Designing a nanobody against a Burkholderiales nucleotidyltransferase substrate binding protein

An arginine stands out from a helix of the target, a nucleotidyltransferase substrate binding protein from Burkholderiales, and all three binding loops of our starting nanobody reach it. The structures and outcomes that follow are a model's predictions, plausible but never measured.

Target sequence (possibly a single domain): MTDRDRERLLQLCEVVEREVQQLRATDAYLFQRPFTAERVASLREDERGAESVDAFVARFGRLQDTLGDKLIPALLRWVGNAPGPMIDNLRLLEKWGWLQDAEGWLETRQLRNRLIHEYELDEDVLVDALNTAHQRVTLLISTAQRLVEETRRRLTPL

Starting nanobody: QVQLQESGGGLVQAGSSLRLACAATGSVEDINRLGWYRQAPGKQRGMVAIILVGGKTDYADSVKGRFTISRDNAKNTVYLQMNSLKPEDTATYYCHASEIEVEGDDLESTDYWGQGTQVTVSS

Predicted structure:
């Protein structure tokens, strides 16, 4: 383990914290009320609303990808575990109590992937996807914060 | 893309307090860390205090217990409360911000600096 590996982990924690703040702000603004078919249909005439939906989808996906593709594998290597397929990594973290609902994480990631193609979605599908993603925001943020905490505990002597 | 403007420096006597402020403008949502550095004549610029976007702080050993960094997110302003000032604290104080961008497997850091504010502590 090198000083560069340590610095990369600490920098990933700072990136995750920024992405948490960005997602939290967009989620709070966008979901003052749940989406309905009428609201989704109105986005053609609501440029600010459409931009907020795009920001939410991007920020949700970015946080999940930064955690799953960057921080989690790097943290596992640091603690002496070879990272494997994403589901195996998530199940290991769930076993350690650092993450809840490893299977739900993958379901939510598939949901986010459908949202990336939003212009091709049926209105009813988009309504369900947005509201479901919103229901998962709190768990994603708490997981991100827990993983940052665990990473820093192992890197920063007091 | 980020501009930093310091204020609050001045001439004070030892034992006094002073509060520095740094207002950030521009692409402030991309900032991961804010902080204060200082440089005395003939010395290298050194970290004084930093605050991460998640709220974690860190301080140079020489200022622990005397200086407090804080952030007002609504105003995008970071503050340095400096208590029990000593002549050794005399320096130009610079606001610093950094952002870290993930580029594939790489991390790319960009640093922003203010123009500095002078703090002079007389005995």
């Amino acid at each position: 383990m090198t000083d560069r590996d340590r610095e990369r982990l600490l920098q990933l924690c700072e990136v995750v914290e920024r992405e948490v703040q960005q997602l939290r702000a967009t989620d709070a603004y966008l979901f003052q009320r749940p989406f309905t078919a009428e609201r989704v249909a109105s986005l053609r005439e609501d440029e600010r609303g459409a931009e907020s939906v795009d920001a939410f989808v991007a920020r949700f996906g970015r946080l999940q990808d930064t955690l799953g593709d960057k921080l989690i594998p790097a943290l596992l290597r640091w603690v002496g575990n070879a990272p494997g397929p994403m589901i195996d990594n998530l199940r290991l973290l769930e076993k350690w109590g650092w993450l809840q609902d490893a299977e739900g994480w993958l379901e939510t990631r598939q949901l986010r992937n459908r949202l990336i193609h939003e212009y091709e979605l049926d209105e009813d599908v988009l309504v369900d996807a947005l509201n479901t993603a919103h229901q998962r925001v709190t768990l994603l943020i708490s997981t991100a914060q827990r993983l940052v905490e665990e990473t820093r505990r192992r890197l920063t002597p007091l | 893309q980020v501009q930093l403007q310091e204020s609050g420096g001045g001439l004070v006597q030892a034992g006094s307090s002073l509060r520095l402020a740094c207002a950030a403008t521009g692409s402030v949502e991309d900032i991961n860390r804010l902080g204060w550095y200082r440089q005395a004549p003939g010395k290298q610029r050194g970290m004084v205090a930093i605050i991460l976007v998640g709220g974690k702080t860190d301080y140079a050993d020489s200022v622990k217990g005397r200086f407090t960094i804080s952030r007002d997110n609504a105003k995008n302003t970071v503050y340095l409360q400096m208590n029990s000032l000593k002549p050794e604290d005399t320096a130009t104080y610079y606001c610093h911000a950094s952002e870290i961008e993930v580029e594939g497997d790489d991390l790319e850091s960009t640093d922003y600096w203010g123009q500095g504010t002078q703090v002079t502590v007389s005995s």

Numbering is sequential along each chain, with no antibody scheme. That arginine is the target's Arg18, set among glutamates, glutamines and a few hydrophobic side chains. Every substitution is made in the nanobody, and each mutant is compared with the baseline, the best design so far.

Problem 1. Gly54 in CDR2 only grazes the target's Glu17. What does G54S do?

Solution. The calculation disfavors it and finds no reliable binding pose. A small polar side chain may cost glycine's flexibility while offering little in return.

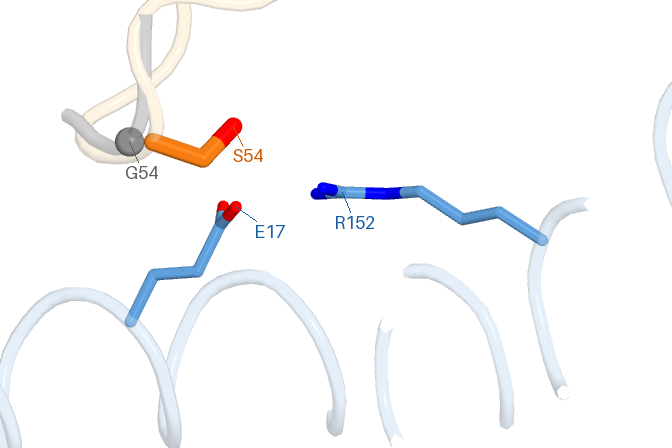
G54S overlaid on the baseline pose near Glu17 and Arg152, with the old side chain gray, the new one orange and target residues blue. Throughout, dashed lines are the polar contacts of just the one model drawn; the description keeps to bonds found in a majority of the models.

Problem 2. Lys56 in CDR2 rests against the target's Arg152. How does K56S fare?

Solution. The calculation is indifferent, so the baseline stays. Serine just brushes Arg152, suggesting that the contact between two positive side chains is worth little.

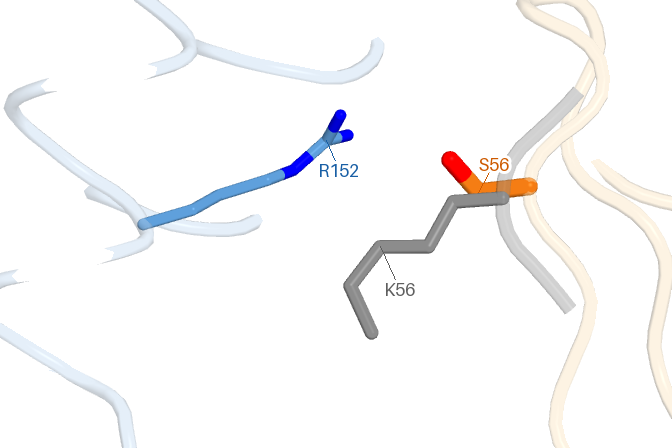
K56S beside the target's Arg152.

Problem 3. Gly54 skims the target's Glu17, while in CDR3 Val102 meets its Val15 and Leu107 lies across its Arg8, Gln11 and Leu12. What about G54A/V102T/L107R?

Solution. This mutant is disfavored, and its placement becomes uncertain. Polar groups at two hydrophobic contacts could be responsible, but the three effects cannot be separated.

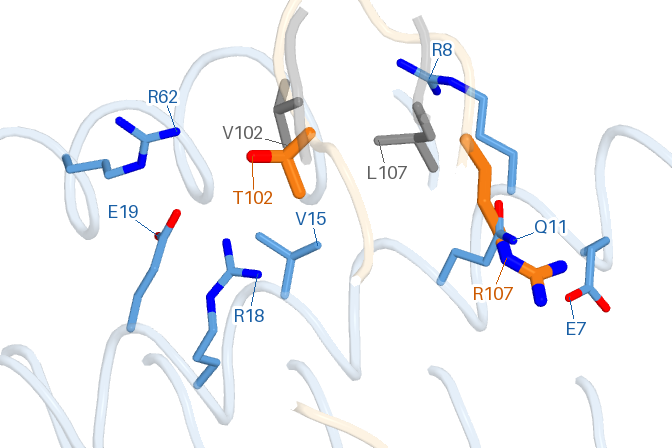
L107R and V102T overlaid on the baseline pose, near target residues including Arg8, Gln11 and Val15.

Problem 4. Val53 in CDR2 nestles against the target's Glu17 and Arg18. What happens with V53H?

Solution. Histidine is disfavored by the calculation, leaving no dependable pose. Its larger, polar ring probably fits less well than valine against the carbon stems of those side chains.

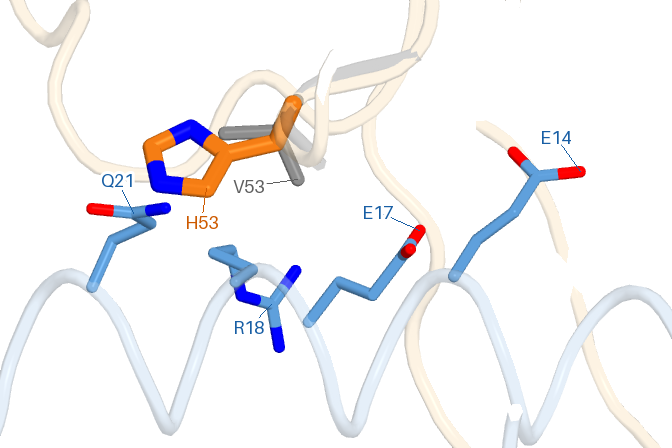
V53H overlaid on the baseline pose near Glu14, Glu17, Arg18 and Gln21.

Problem 5. Gly54 grazes the target's Glu17, Lys56 leans on its Arg152, and Ser109 in CDR3 brushes its Gln11. How does G54L/K56S/S109N compare?

Solution. The calculation strongly favors it, and it becomes the baseline. Leu54 settles against the target's Glu17 and Val20, Ser56 makes no lasting contact, and Asn109 still only brushes Gln11. Nearby, the nanobody's Val53 gains the target's Gln21, while Leu52 loses Glu14. The new hydrophobic contact at 54 is a plausible cause, since K56S alone changes little, but G54L is not isolated from its companions.

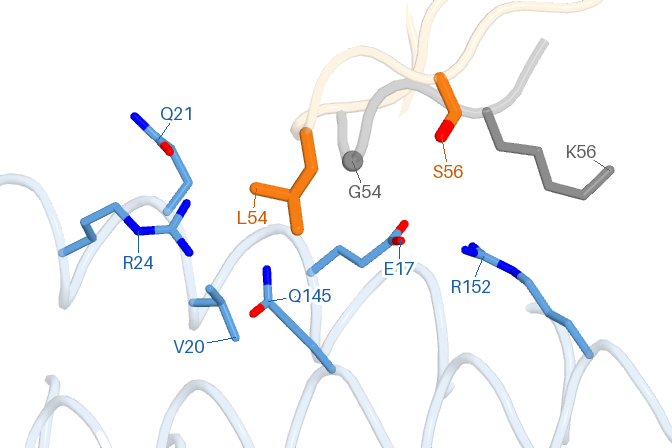
G54L and K56S with target residues including Glu17, Val20 and Arg152.

Problem 6. In CDR1, the backbone of Asp30 hydrogen-bonds to the target's Arg18, and Asn32 bonds to both Arg18 and the Glu14 backbone. Leu107 covers the target's Arg8, Gln11 and Leu12. What follows from D30S/N32L/L107K?

Solution. It is strongly disfavored, with no trustworthy pose. Leucine cannot make asparagine's side-chain hydrogen bonds, and lysine brings positive charge near Arg8. Any of the substitutions may contribute.

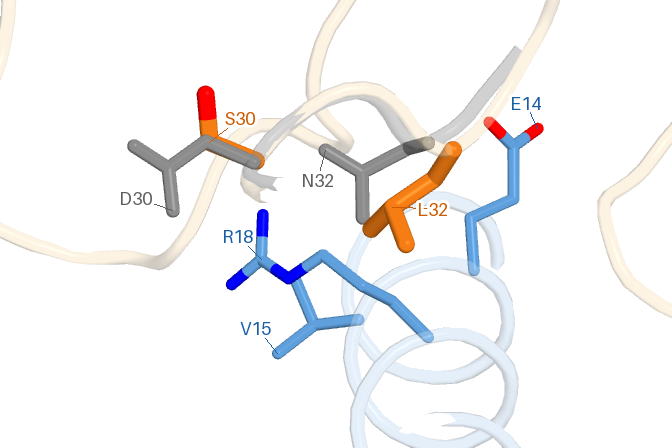
N32L and D30S overlaid on the baseline pose near Glu14, Val15 and Arg18.

Problem 7. Take Leu107 alone, on the target's Arg8, Gln11 and Leu12. What is the effect of L107F?

Solution. The calculation disfavors the ring. Phe107 touches the same residues, and the nanobody's Asp105 even gains a salt bridge to the target's Arg8. The contacts do not explain the loss, though leucine's shape may fit better.

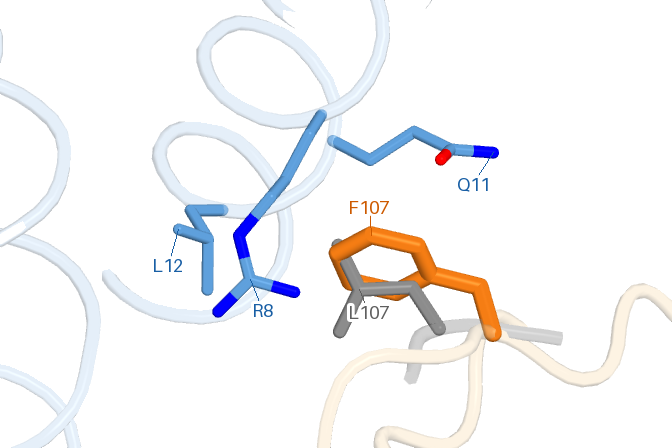
L107F beside the target's Arg8, Gln11 and Leu12.

Problem 8. Gly104 in CDR3 makes a backbone hydrogen bond to the target's Lys70. How does G104N fare?

Solution. Asparagine is disfavored, although the bond survives. Perhaps the loop needs a backbone shape that glycine adopts most easily.

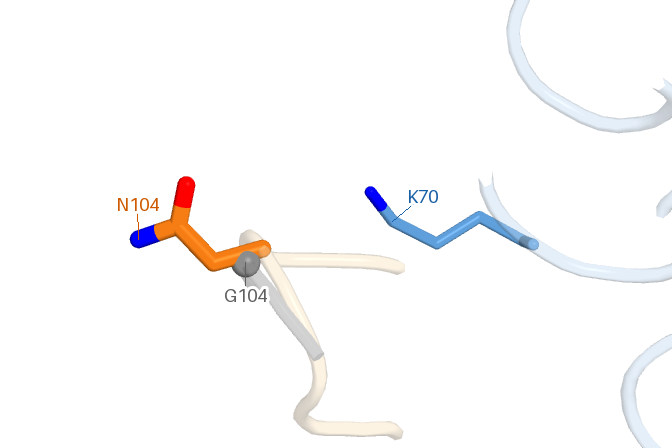
G104N beside the target's Lys70.

Problem 9. Asn32 bonds to the target's Glu14 and Arg18, Val53 contacts its Arg18 and Gln21, and Leu107 meets its Arg8, Gln11 and Leu12. What does N32Q/V53W/L107Y do?

Solution. The calculation strongly disfavors this combination and cannot place it reliably. All three side chains grow, so crowding is a reasonable guess, with no single culprit identified.

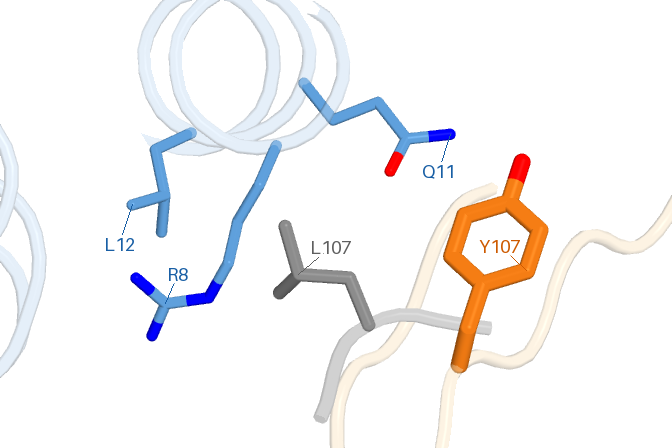
L107Y overlaid on the baseline pose near Arg8, Gln11 and Leu12.

Problem 10. Return to Gly104 and its backbone bond to the target's Lys70. What about G104I?

Solution. Isoleucine is strongly disfavored, and no convincing pose remains. It branches next to the backbone and restricts it more than asparagine does, consistent with a loop that needs glycine's freedom.

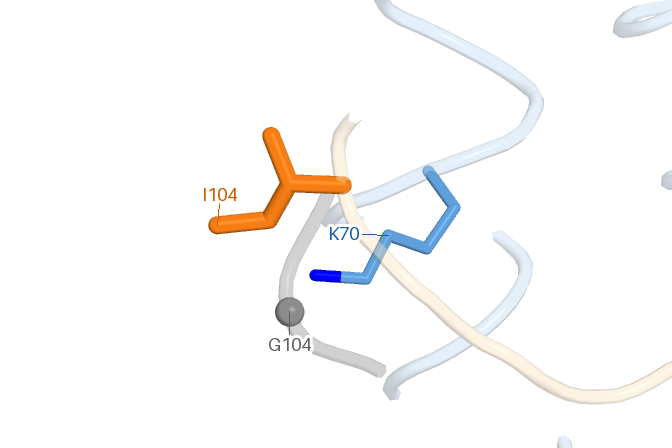
G104I overlaid on the baseline pose near Lys70.

Problem 11. Ser98 in CDR3 has no persistent contact with the target. What comes of S98L?

Solution. Leucine is favored by the calculation and joins the baseline. It only lightly touches the target's Gln11 and Glu14, so it may help by filling space or supporting the loop.

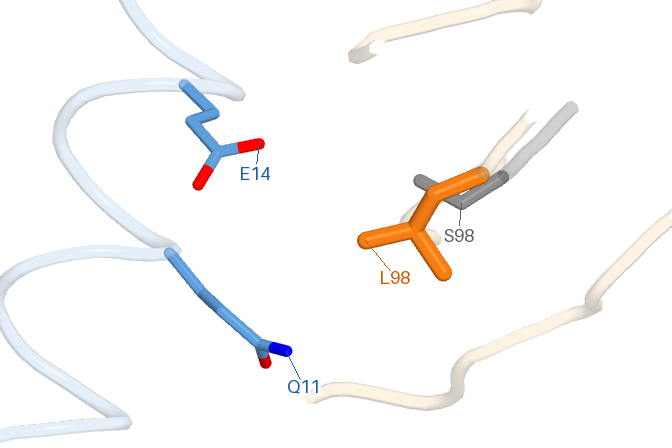
S98L beside the target's Gln11 and Glu14.

Problem 12. Leu54 sits against the target's Glu17 and Val20. How does L54Y compare?

Solution. Tyrosine is disfavored. It keeps Glu17 but loses Val20, which suggests that reaching this valine matters more than bulk.

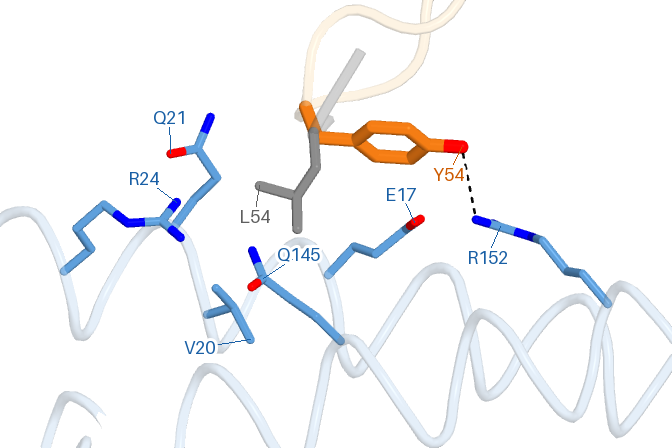
L54Y with target residues including Glu17, Val20 and Gln21.

Problem 13. In the current baseline, Leu52 in CDR2 again contacts the target's Glu14, Ser56 skims its Arg152, and Val102 meets its Val15. What happens with L52V/S56D/V102T?

Solution. The mutant is strongly disfavored by the calculation, and its pose is in doubt. V102T appears in both this and an earlier disfavored combination, hinting that a hydroxyl suits Val15 poorly, but it is never tested alone.

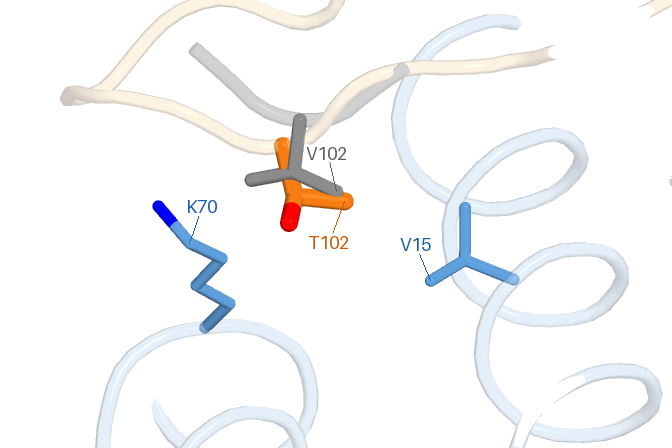
V102T near the target's Val15 and Lys70.

Problem 14. Ile31 in CDR1 has only a glancing contact with the target's Arg18. What does I31S do?

Solution. Serine is strongly disfavored, with no credible pose. So faint a contact hardly accounts for that. Isoleucine may instead hold CDR1 in shape from within the nanobody.

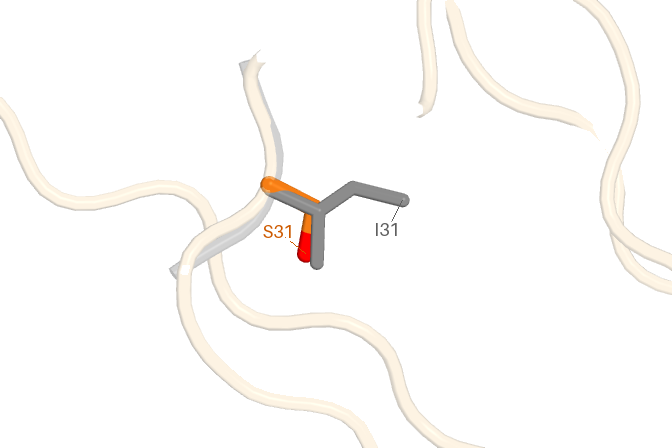
I31S overlaid on the baseline pose, with no target residue close enough to be drawn.

Problem 15. Leu52 lies against the target's Glu14. What is the effect of L52S?

Solution. The calculation favors it, making it the baseline. Ser52 hydrogen-bonds to the target's Glu17, and CDR1 rearranges its contacts. The nanobody's Arg33 gains a salt bridge to Glu7 and lies against Glu14, while its Glu29 backbone switches from Gln22 to Arg18. Its Asp30 loses the bond to Arg18, and its Asn32 the bond to the Glu14 backbone. A small hydroxyl probably suits this acidic patch and may leave room for Arg33.

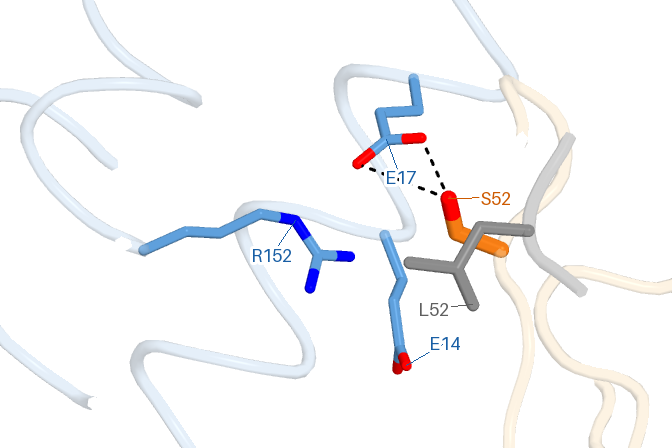
L52S near the target's Glu14, Glu17 and Arg152.

Problem 16. Asp105 in CDR3 now makes a backbone hydrogen bond to the target's Arg8. How does D105H fare?

Solution. The calculation has no real preference, and Asp105 stays. Histidine keeps the bond, which may explain why the side chain matters little. Elsewhere, the nanobody's Val53 gains contact with the target's Glu17, while Leu54 loses a backbone bond to it.

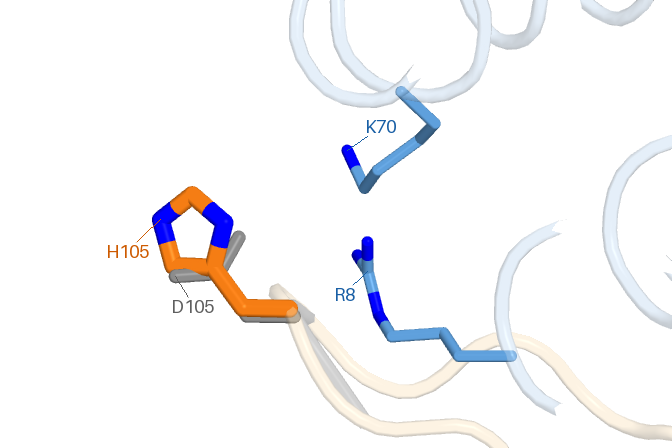
D105H near the target's Arg8 and Lys70.

The best design overall carries L52S/G54L/K56S/S98L/S109N. The calculation strongly favors it over the start and models its interface with confidence.

Final nanobody: QVQLQESGGGLVQAGSSLRLACAATGSVEDINRLGWYRQAPGKQRGMVAIISVLGSTDYADSVKGRFTISRDNAKNTVYLQMNSLKPEDTATYYCHALEIEVEGDDLENTDYWGQGTQVTVSS

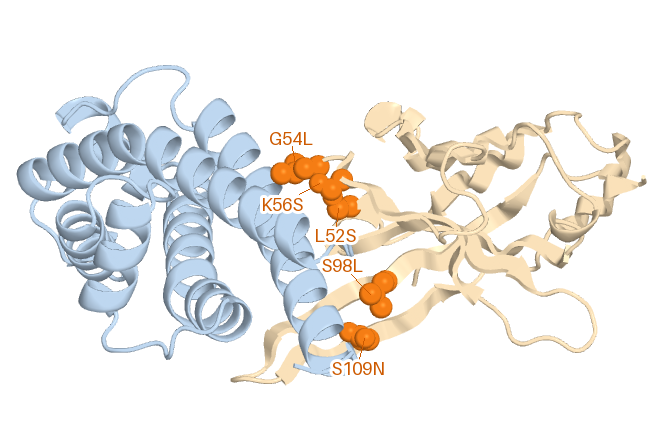
The final complex, with the target pale blue, the nanobody pale orange and side chains that differ from the start as orange spheres.

What does this target want from a binder? The predictions favor aliphatic side chains along its helical face: Val53 against the target's Arg18 and Gln21, Leu54 against Glu17 and Val20, Ile100 against Gln11 and Val15, Val102 against Val15, and Leu107 against Arg8, Gln11 and Leu12. They also favor polar partners for its glutamates, with the nanobody's Ser52 bonding to Glu17 and its Arg33 pairing with Glu7 and Glu14. The backbones of nanobody residues 29, 104 and 105 hold the target's Arg18, Lys70 and Arg8, respectively.

Within the nanobody, the predictions favor keeping Gly104, Ile31 and Leu98, although the last two make little target contact, and they tolerate the single changes tried at 56 and 105. They argue against the rings tried at 53, 54 and 107 and against serine at 31 or 54. Less certainly, since the evidence comes from combinations, they also discourage threonine at 102 and positive charge at 107.